# A nanobody against a PadR-family transcription regulator

The nanobody covers a largely helical surface of its target, a transcription regulator PadR N-terminal domain-containing protein. The patch is rich in alanine and leucine, with an aspartate, an asparagine and a tryptophan among its more distinctive side chains. All structures and effects on binding described here are computed rather than measured, and may be mistaken.

Target sequence: MDTEPHLKKFQKELAAGTVSLVLLAVLARSDEPLYGYQIAKRLEQTGDPLLGGRQSALYPVLRNLSAAGLAESHVEPSVAGPPRRYYRITALGRAVLDAWLATWNTTRDTVDSVLKGLPK

Starting nanobody: EVQLVESGGGVVQPGGSLRLSCAASGFTISNQTIHWVRQAPGKGPEWVSSISRTGGAILYADSVKGRFTISRDNSKNTLYLQMNSLRPEDTALYYCARTAGPGAGLFTLAGLFAYSSQGTLVTVSS

A model of the two together, with the target as the first chain:
């Protein structure tokens, strides 16, 4: 029978707690501003579709990062389509990313320690 | 109990200097990324500066770059903000804060920081 609603909820909660970290890290690793398609492509290369395979799901997260001052954006005209919004990490974003990485490492170790020993 | 306590605020003329202190207790300051954040009267909070866990990443807001210096003395478990060339727009209540986690709540600048102190007032006026 269908356990899909419980798995979807769990997956959404995991993504909500991690996608901000991952998106901010993608921006920090880039020397250039990135627009939504480029960000989505870099996430695909990780092999884990944090966005459920949908590029449109990343825009609320980017908006939240921008509202908190962790990322900034600018709009550039496009030759053949609508204008594109490019994102880059801010100085505050780099400071917060440093702290979030430490928190992530601790969380990962704690979860793995608790899960150790569970049957396969 | 985890605490950060600021001191060193006061009244100073434009062009003057102050050094703020942030004493940590209940944790080791070198193991945390710590921020200075300020709030001017009637304004929302503004990020000022951060120092990473190792001290290798030191970051400043554009508005204070070149005038303010963040530093840390691990032997005293204390963070400092040296403020030079002060301007009237630097008038604010200054806090030091740890980073709040990337929780499920609304992302706002105010929500990024875990304050555990009352702040120290800096007034720059002639």
């Amino acid at each position: 029978m269908d356990t899909e609603p419980h798995l979807k909820k769990f997956q959404k909660e995991l993504a909500a707690g991690t996608v901000s970290l991952v998106l901010l890290a993608v921006l920090a690793r880039s020397d250039e501003p990135l627009y939504g398609y480029q960000i989505a492509k870099r996430l695909e290369q990780t092999g884990d579709p944090l966005l459920g395979g949908r590029q449109s799901a990343l825009y609320p997260v980017l908006r939240n990062l921008s509202a908190a001052g962790l990322a900034e954006s600018h709009v550039e005209p496009s030759v053949a389509g609508p204008p594109r919004r490019y994102y880059r990490i801010t100085a505050l974003g780099r400071a917060v990313l440093d702290a979030w990485l430490a928190t992530w490492n601790t969380t990962r170790d704690t979860v793995d320690s608790v899960l150790k020993g569970l049957p396969k | 109990e985890v605490q950060l306590v600021e001191s060193g605020g006061g009244v100073v003329q434009p062009g003057g200097s102050l050094r703020l202190s942030c004493a940590a207790s209940g944790f080791t300051i070198s193991n945390q990324t710590i921020h200075w954040v300020r709030q001017a009267p009637g304004k929302g909070p503004e990020w000022v500066s951060s120092i990473s866990r190792t001290g290798g990443a030191i970051l400043y807001a554009d508005s204070v770059k070149g005038r303010f210096t963040i530093s840390r003395d691990n032997s005293k478990n204390t963070l400092y903000l040296q403020m030079n060339s002060l301007r009237p727009e630097d008038t604010a209540l200054y806090y030091c804060a740890r980073t709040a986690g990337p929780g499920a709540g609304l992302f706002t600048l105010a929500g990024l920081f875990a304050y555990s102190s009352q702040g120290t007032l800096v007034t720059v006026s002639s």

Numbering runs sequentially along each chain, without an antibody scheme. Target residues are always labelled as such, and all others belong to the binder.

At the start, H35, W47, L59 and T99 rest against the helix that runs through target A91 to A102, while T33 and R53 hydrogen-bond to target D98. From the third binding loop, CDR3, A100 and P102 meet target W100, F107 lies against target N64, and L112 covers target A68 and L70. Each variant is compared with the baseline, the best design up to that point.

## The helix bearing target D98 and W100

S50Y with S52L makes the modelled interaction stronger. The two serines only graze the helix, whereas Y50 lies against target A95 and D98 and hydrogen-bonds to the aspartate, which L52 also contacts. W47 and R53 add packing, although T33 loses its hydrogen bond and F113 leaves target L92. The larger side chains probably fill space that serine leaves open. Both substitutions enter the baseline.

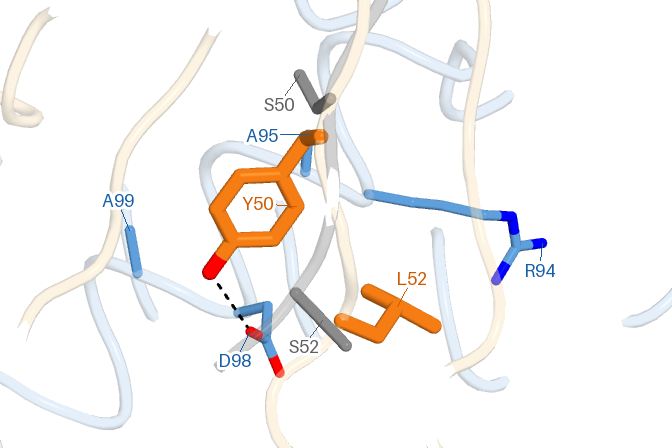
S50Y and S52L near target R94, A95, D98 and A99, with old side chains in gray, new ones in orange and target residues in blue. Only one of the repeated predictions is pictured each time, with dashes for its possible hydrogen bonds; a bond that most other predictions lack is treated as absent in the text.

With G101I and G103Q, the modelled interaction becomes much weaker. The glycines lightly touch target W100 and G17, respectively, and the variant cannot be placed reliably on the target. Glycine takes little room and permits unusual backbone angles, so these replacements may crowd or reshape CDR3. Neither is kept.

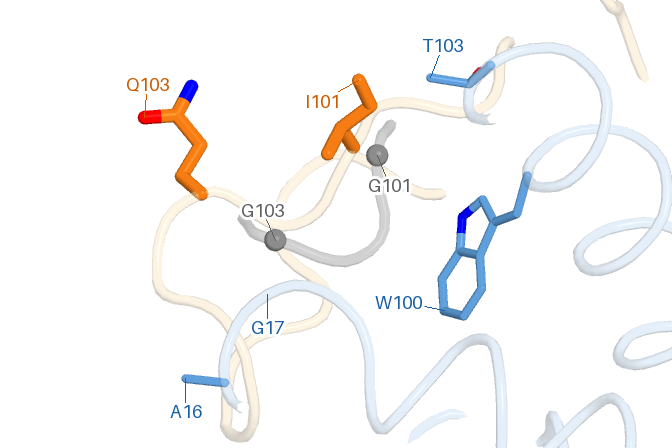
G101I and G103Q with target A16, G17, W100 and T103.

Pairing T99S with G101Y also greatly weakens the modelled interaction. In the baseline, T99 sits against target V96 and A99, a nonpolar spot suited to its methyl group. Serine lacks that group, and tyrosine adds a large ring near target W100. Either could be responsible, but the variant has no dependable pose to inspect. The baseline stands.

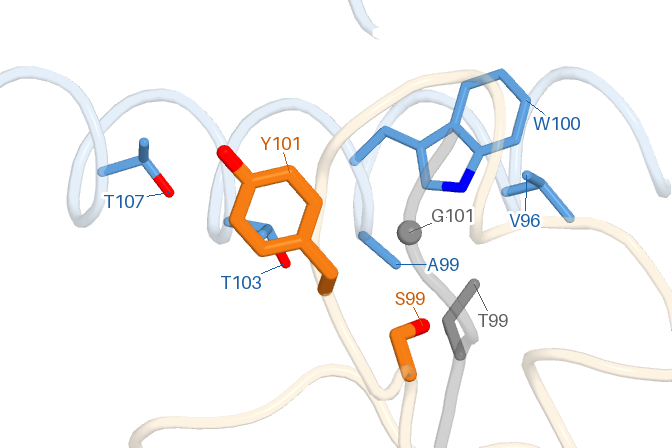
T99S and G101Y laid onto the earlier design's pose, beside target V96, A99, W100 and T103.

T33I and Y50M together give a much weaker modelled interaction and are discarded. T33 had rested on target A99, and Y50 had hydrogen-bonded to target D98. The new side chains have no trustworthy placement. Both substitutions remove a hydroxyl near the aspartate, which may leave its charge short of polar partners.

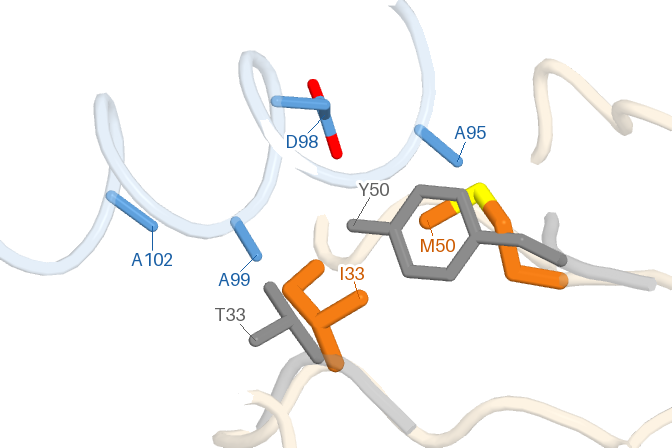
T33I and Y50M beside target A95, D98, A99 and A102.

When Y50S is combined with G101P, the modelled interaction gets stronger. Restoring serine gives up the tyrosine's packing and hydrogen bond, and W47 loses target A95. In exchange, T33 regains its bond to target D98, and both T33 and L52 settle against target A95. P101 only brushes target W100 and T103, so any benefit from it may come from restraining the loop with a compact residue. The baseline now carries S52L and G101P, with serine back at position 50.

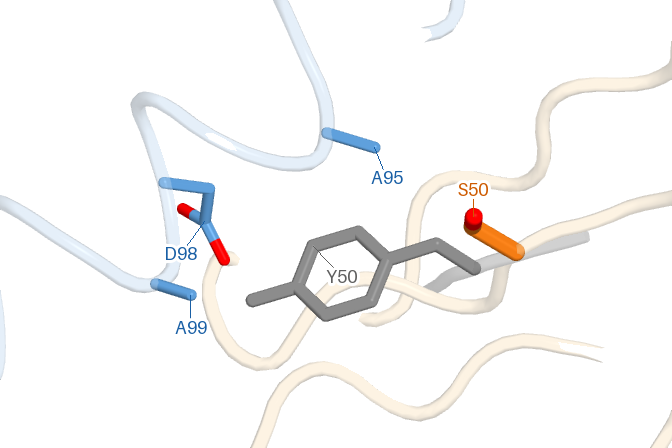
Y50S near target A95, D98 and A99.

H35V plus L106S leaves the modelled interaction far weaker. H35 had reached target A95 and L106 had skimmed target N64, but neither replacement holds a consistent contact. Valine may be too short to reach the helix, while serine removes nonpolar surface from CDR3. The pair is dropped.

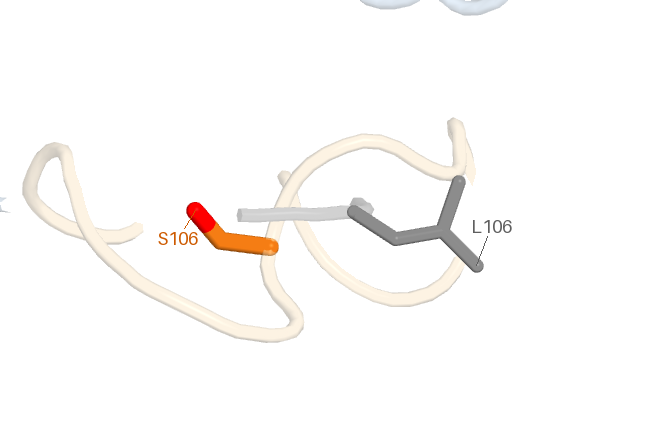
L106S with the old binder laid onto the new pose and no target residue close enough to be drawn.

After T33Q and P102D, the modelled interaction is again much weaker, and the baseline is retained. T33 had fitted against target A95 and A99 while bonding to target D98, and P102 had lain on target W100. No reliable pose emerges for the variant. Glutamine may be too long for the first site, and a charged aspartate is a poor chemical substitute for a proline ring against tryptophan.

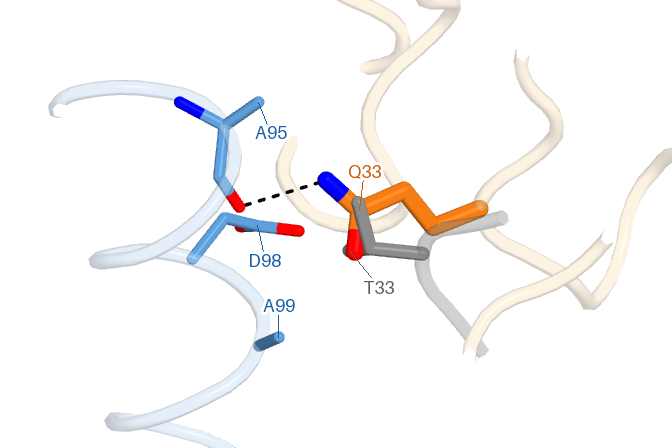
T33Q beside target A95, D98 and A99.

## CDR3 and the surface from target N64 to T103

T54L with F107K leaves the modelled interaction about the same. In the current baseline, T54 hydrogen-bonds to target D98 through both backbone and side chain, and leucine keeps only the backbone bond. K107 merely skirts target N64, A67 and A68, where F107 had rested on the asparagine. New contacts from L106 to target A68 and from L112 to target L92 may offset these losses. The baseline does not change.

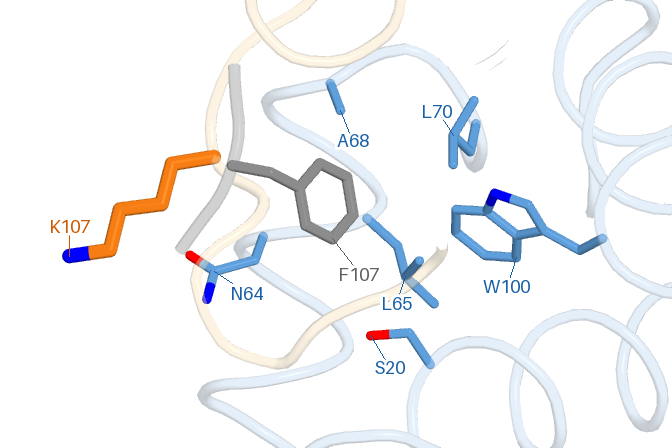
F107K among target S20, N64, L65, A68, L70 and W100.

G103L and L112T likewise make little difference to the modelled interaction. Position 103 has no lasting target contact as either residue. L112, which in this baseline leans on target V96, gives way to a smaller threonine that only grazes target A68, L70 and V96. Meanwhile, L109 reaches target A68 and F113 reaches target L92, suggesting that neighbouring hydrophobic residues can compensate. Neither substitution is carried forward.

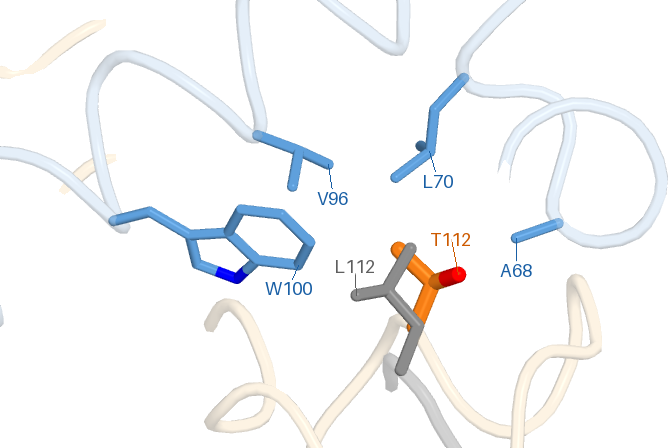
L112T with target A68, L70, V96 and W100.

Combining T33N with L106S makes the modelled interaction much weaker. N33 looks well connected: it keeps a hydrogen bond to target D98 and adds one to the backbone of target A95. However, H35 loses target A95, R53 and T54 lose their backbone bonds to target D98, and S106 lacks the leucine's light touch on target N64. Asparagine may satisfy its own bonds at its neighbours' expense, but L106S also appears in an earlier, much weaker variant and could be the cause. Both are set aside.

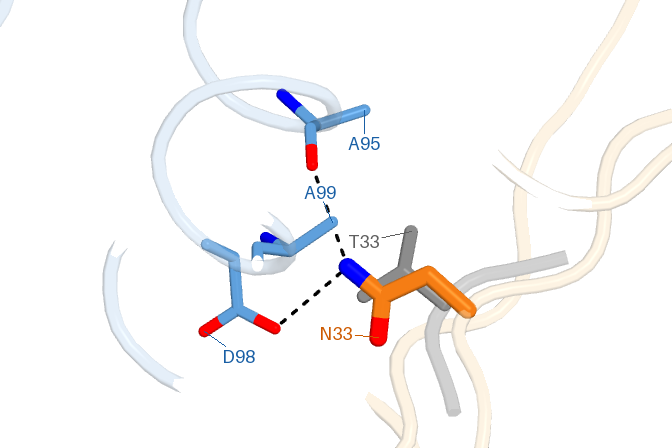
T33N near target A95, D98 and A99.

The variant carrying P101H and L109A has a weaker modelled interaction and is not kept. H101 makes firmer contact with target T103 than proline does, while A109 loses the leucine's faint contacts with target A68 and L92. The added contact may not repay the loss of proline's rigidity or leucine's nonpolar bulk.

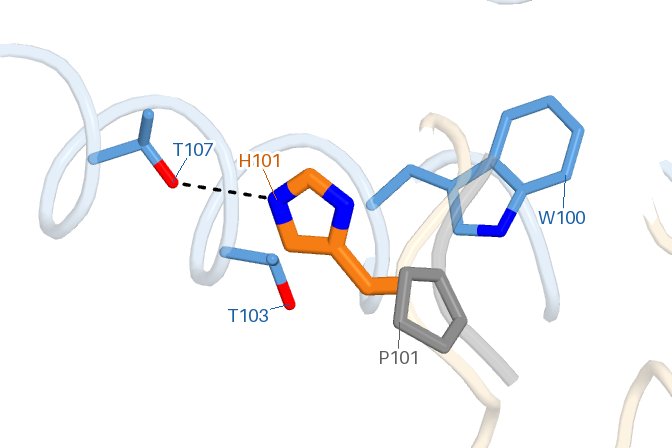
P101H beside target W100, T103 and T107.

S30G, F107D and A114N together strengthen the modelled interaction. Positions 30 and 114 make no persistent target contact before or after, and D107 lies against target N64 as the phenylalanine did. The visible gains are elsewhere, with L109 now meeting target L92 and L112 gaining target A68 and L92. A small polar residue may suit the asparagine's surroundings, and CDR3 may seat its leucines better, but no single substitution can take the credit. All three join the baseline.

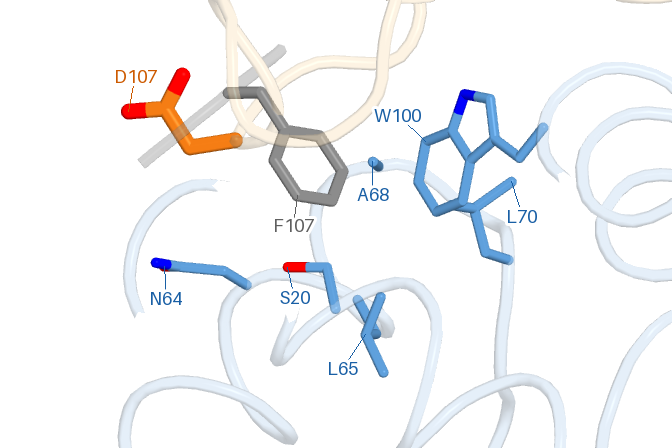
F107D among target S20, N64, L65, A68, L70 and W100.

## The flanks of the helix, toward target S20 and A102

L59I with P102L weakens the modelled interaction. Position 59 shifts from target R94 and A95 to target A91. L102 keeps contact with target W100 and also reaches target L21, but A100 loses its backbone hydrogen bond to the tryptophan. Proline may hold the loop in the shape that this bond needs. The baseline stays.

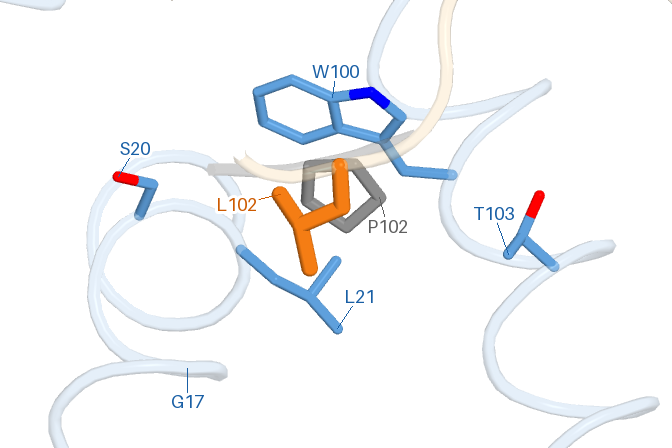
P102L with target G17, S20, L21, W100 and T103.

With T33S, L106F and L109I, the modelled interaction gets far weaker. S33 still bonds to target D98 but, lacking threonine's methyl group, no longer rests on target A99. L106 now sits on target W100 in the baseline, and F106 extends that contact to target S20, L65 and L70. I109 moves from target L92 to target A68, F113 also leaves target L92, and T54 loses its backbone bond to target D98. The larger ring may gain its contacts by displacing others, though the substitutions cannot be separated. None is retained.

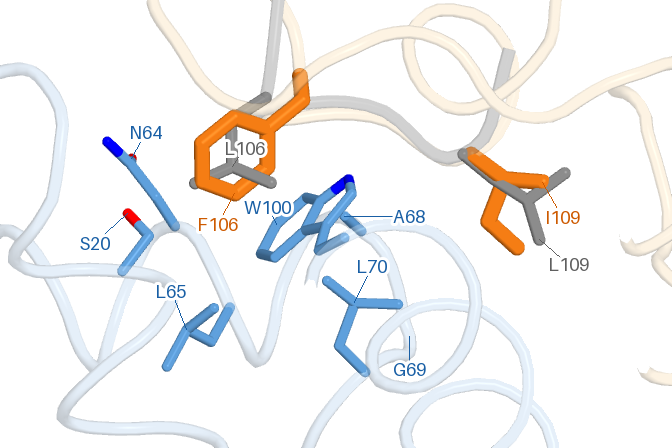
L106F and L109I near target S20, N64, L65, A68, L70 and W100.

R53I, T54N and D107Y yield a weaker modelled interaction, so the baseline holds. R53 had formed a salt bridge and hydrogen bonds with target D98 while lying along target A102. I53 keeps only the bond from its own backbone, and N54 loses the threonine's bonds to the aspartate. Y107 stays on target N64 and adds a hydrogen bond to target S20, but L109 and L112 both leave target L92. The new bond apparently cannot make up for the lost charge pairing and packing.

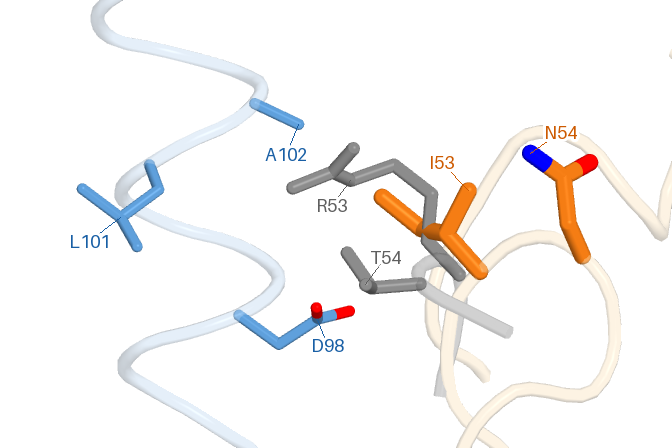
R53I and T54N beside target D98, L101 and A102.

R53W paired with L112F makes the modelled interaction much weaker, and neither is adopted. W53 preserves its backbone bond to target D98 and the contact with target A102, but an uncharged ring cannot form the salt bridge. F112 remains on target A68 and L70 while exchanging target L92 for target W100. As in the preceding variant, losing the positive charge and the leucine contact is a plausible explanation.

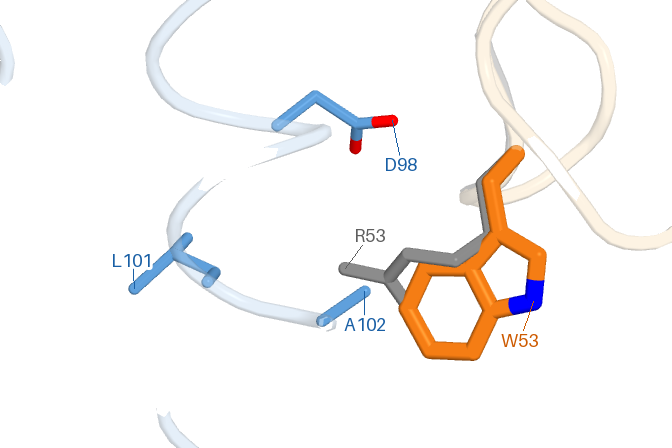
R53W beside target D98, L101 and A102.

## The interface as a whole

The best design carries S30G, S52L, G101P, F107D and A114N. Its modelled interaction is much stronger than that of the starting nanobody, and its interface is predicted with confidence.

Final nanobody: EVQLVESGGGVVQPGGSLRLSCAASGFTIGNQTIHWVRQAPGKGPEWVSSILRTGGAILYADSVKGRFTISRDNSKNTLYLQMNSLRPEDTALYYCARTAPPGAGLDTLAGLFNYSSQGTLVTVSS

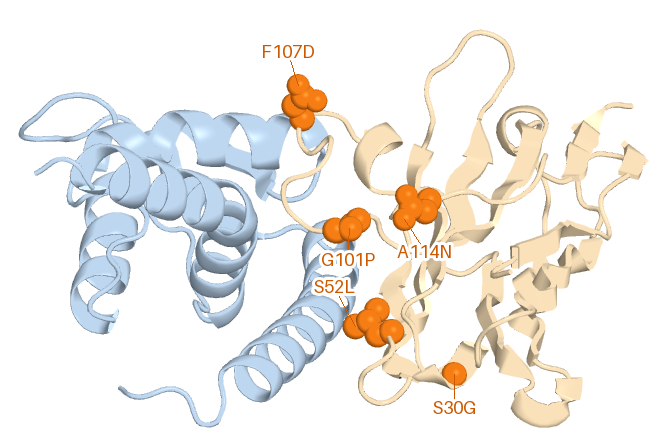
The whole final complex, with the target in pale blue, the binder in pale orange and side chains that differ from the start as orange spheres.

Because the substitutions come in groups, preferences at single positions are inferences. The predictions favor surrounding target D98 with polar partners: threonine at 33, arginine at 53 and a backbone bond from 54, whose hydroxyl appears dispensable. Along the same helix, they favor close packing from H35, W47, L52, L59 and T99, while position 50 can stay small.

In CDR3, the predictions favor prolines at 101 and 102, the backbone bond from A100 to target W100, and leucine at 106 against that tryptophan. L109, L112 and F113 together supply hydrophobic cover for target A68, L70 and L92. Position 107 accepts a charged side chain, with aspartate in the best design.

The predictions disfavor combinations that replace T33, H35, P102 or L106, remove the charge at 53, or put a bulky residue at 101. They also weigh against gaining a local contact at the cost of the backbone hydrogen bonds to target D98 and W100.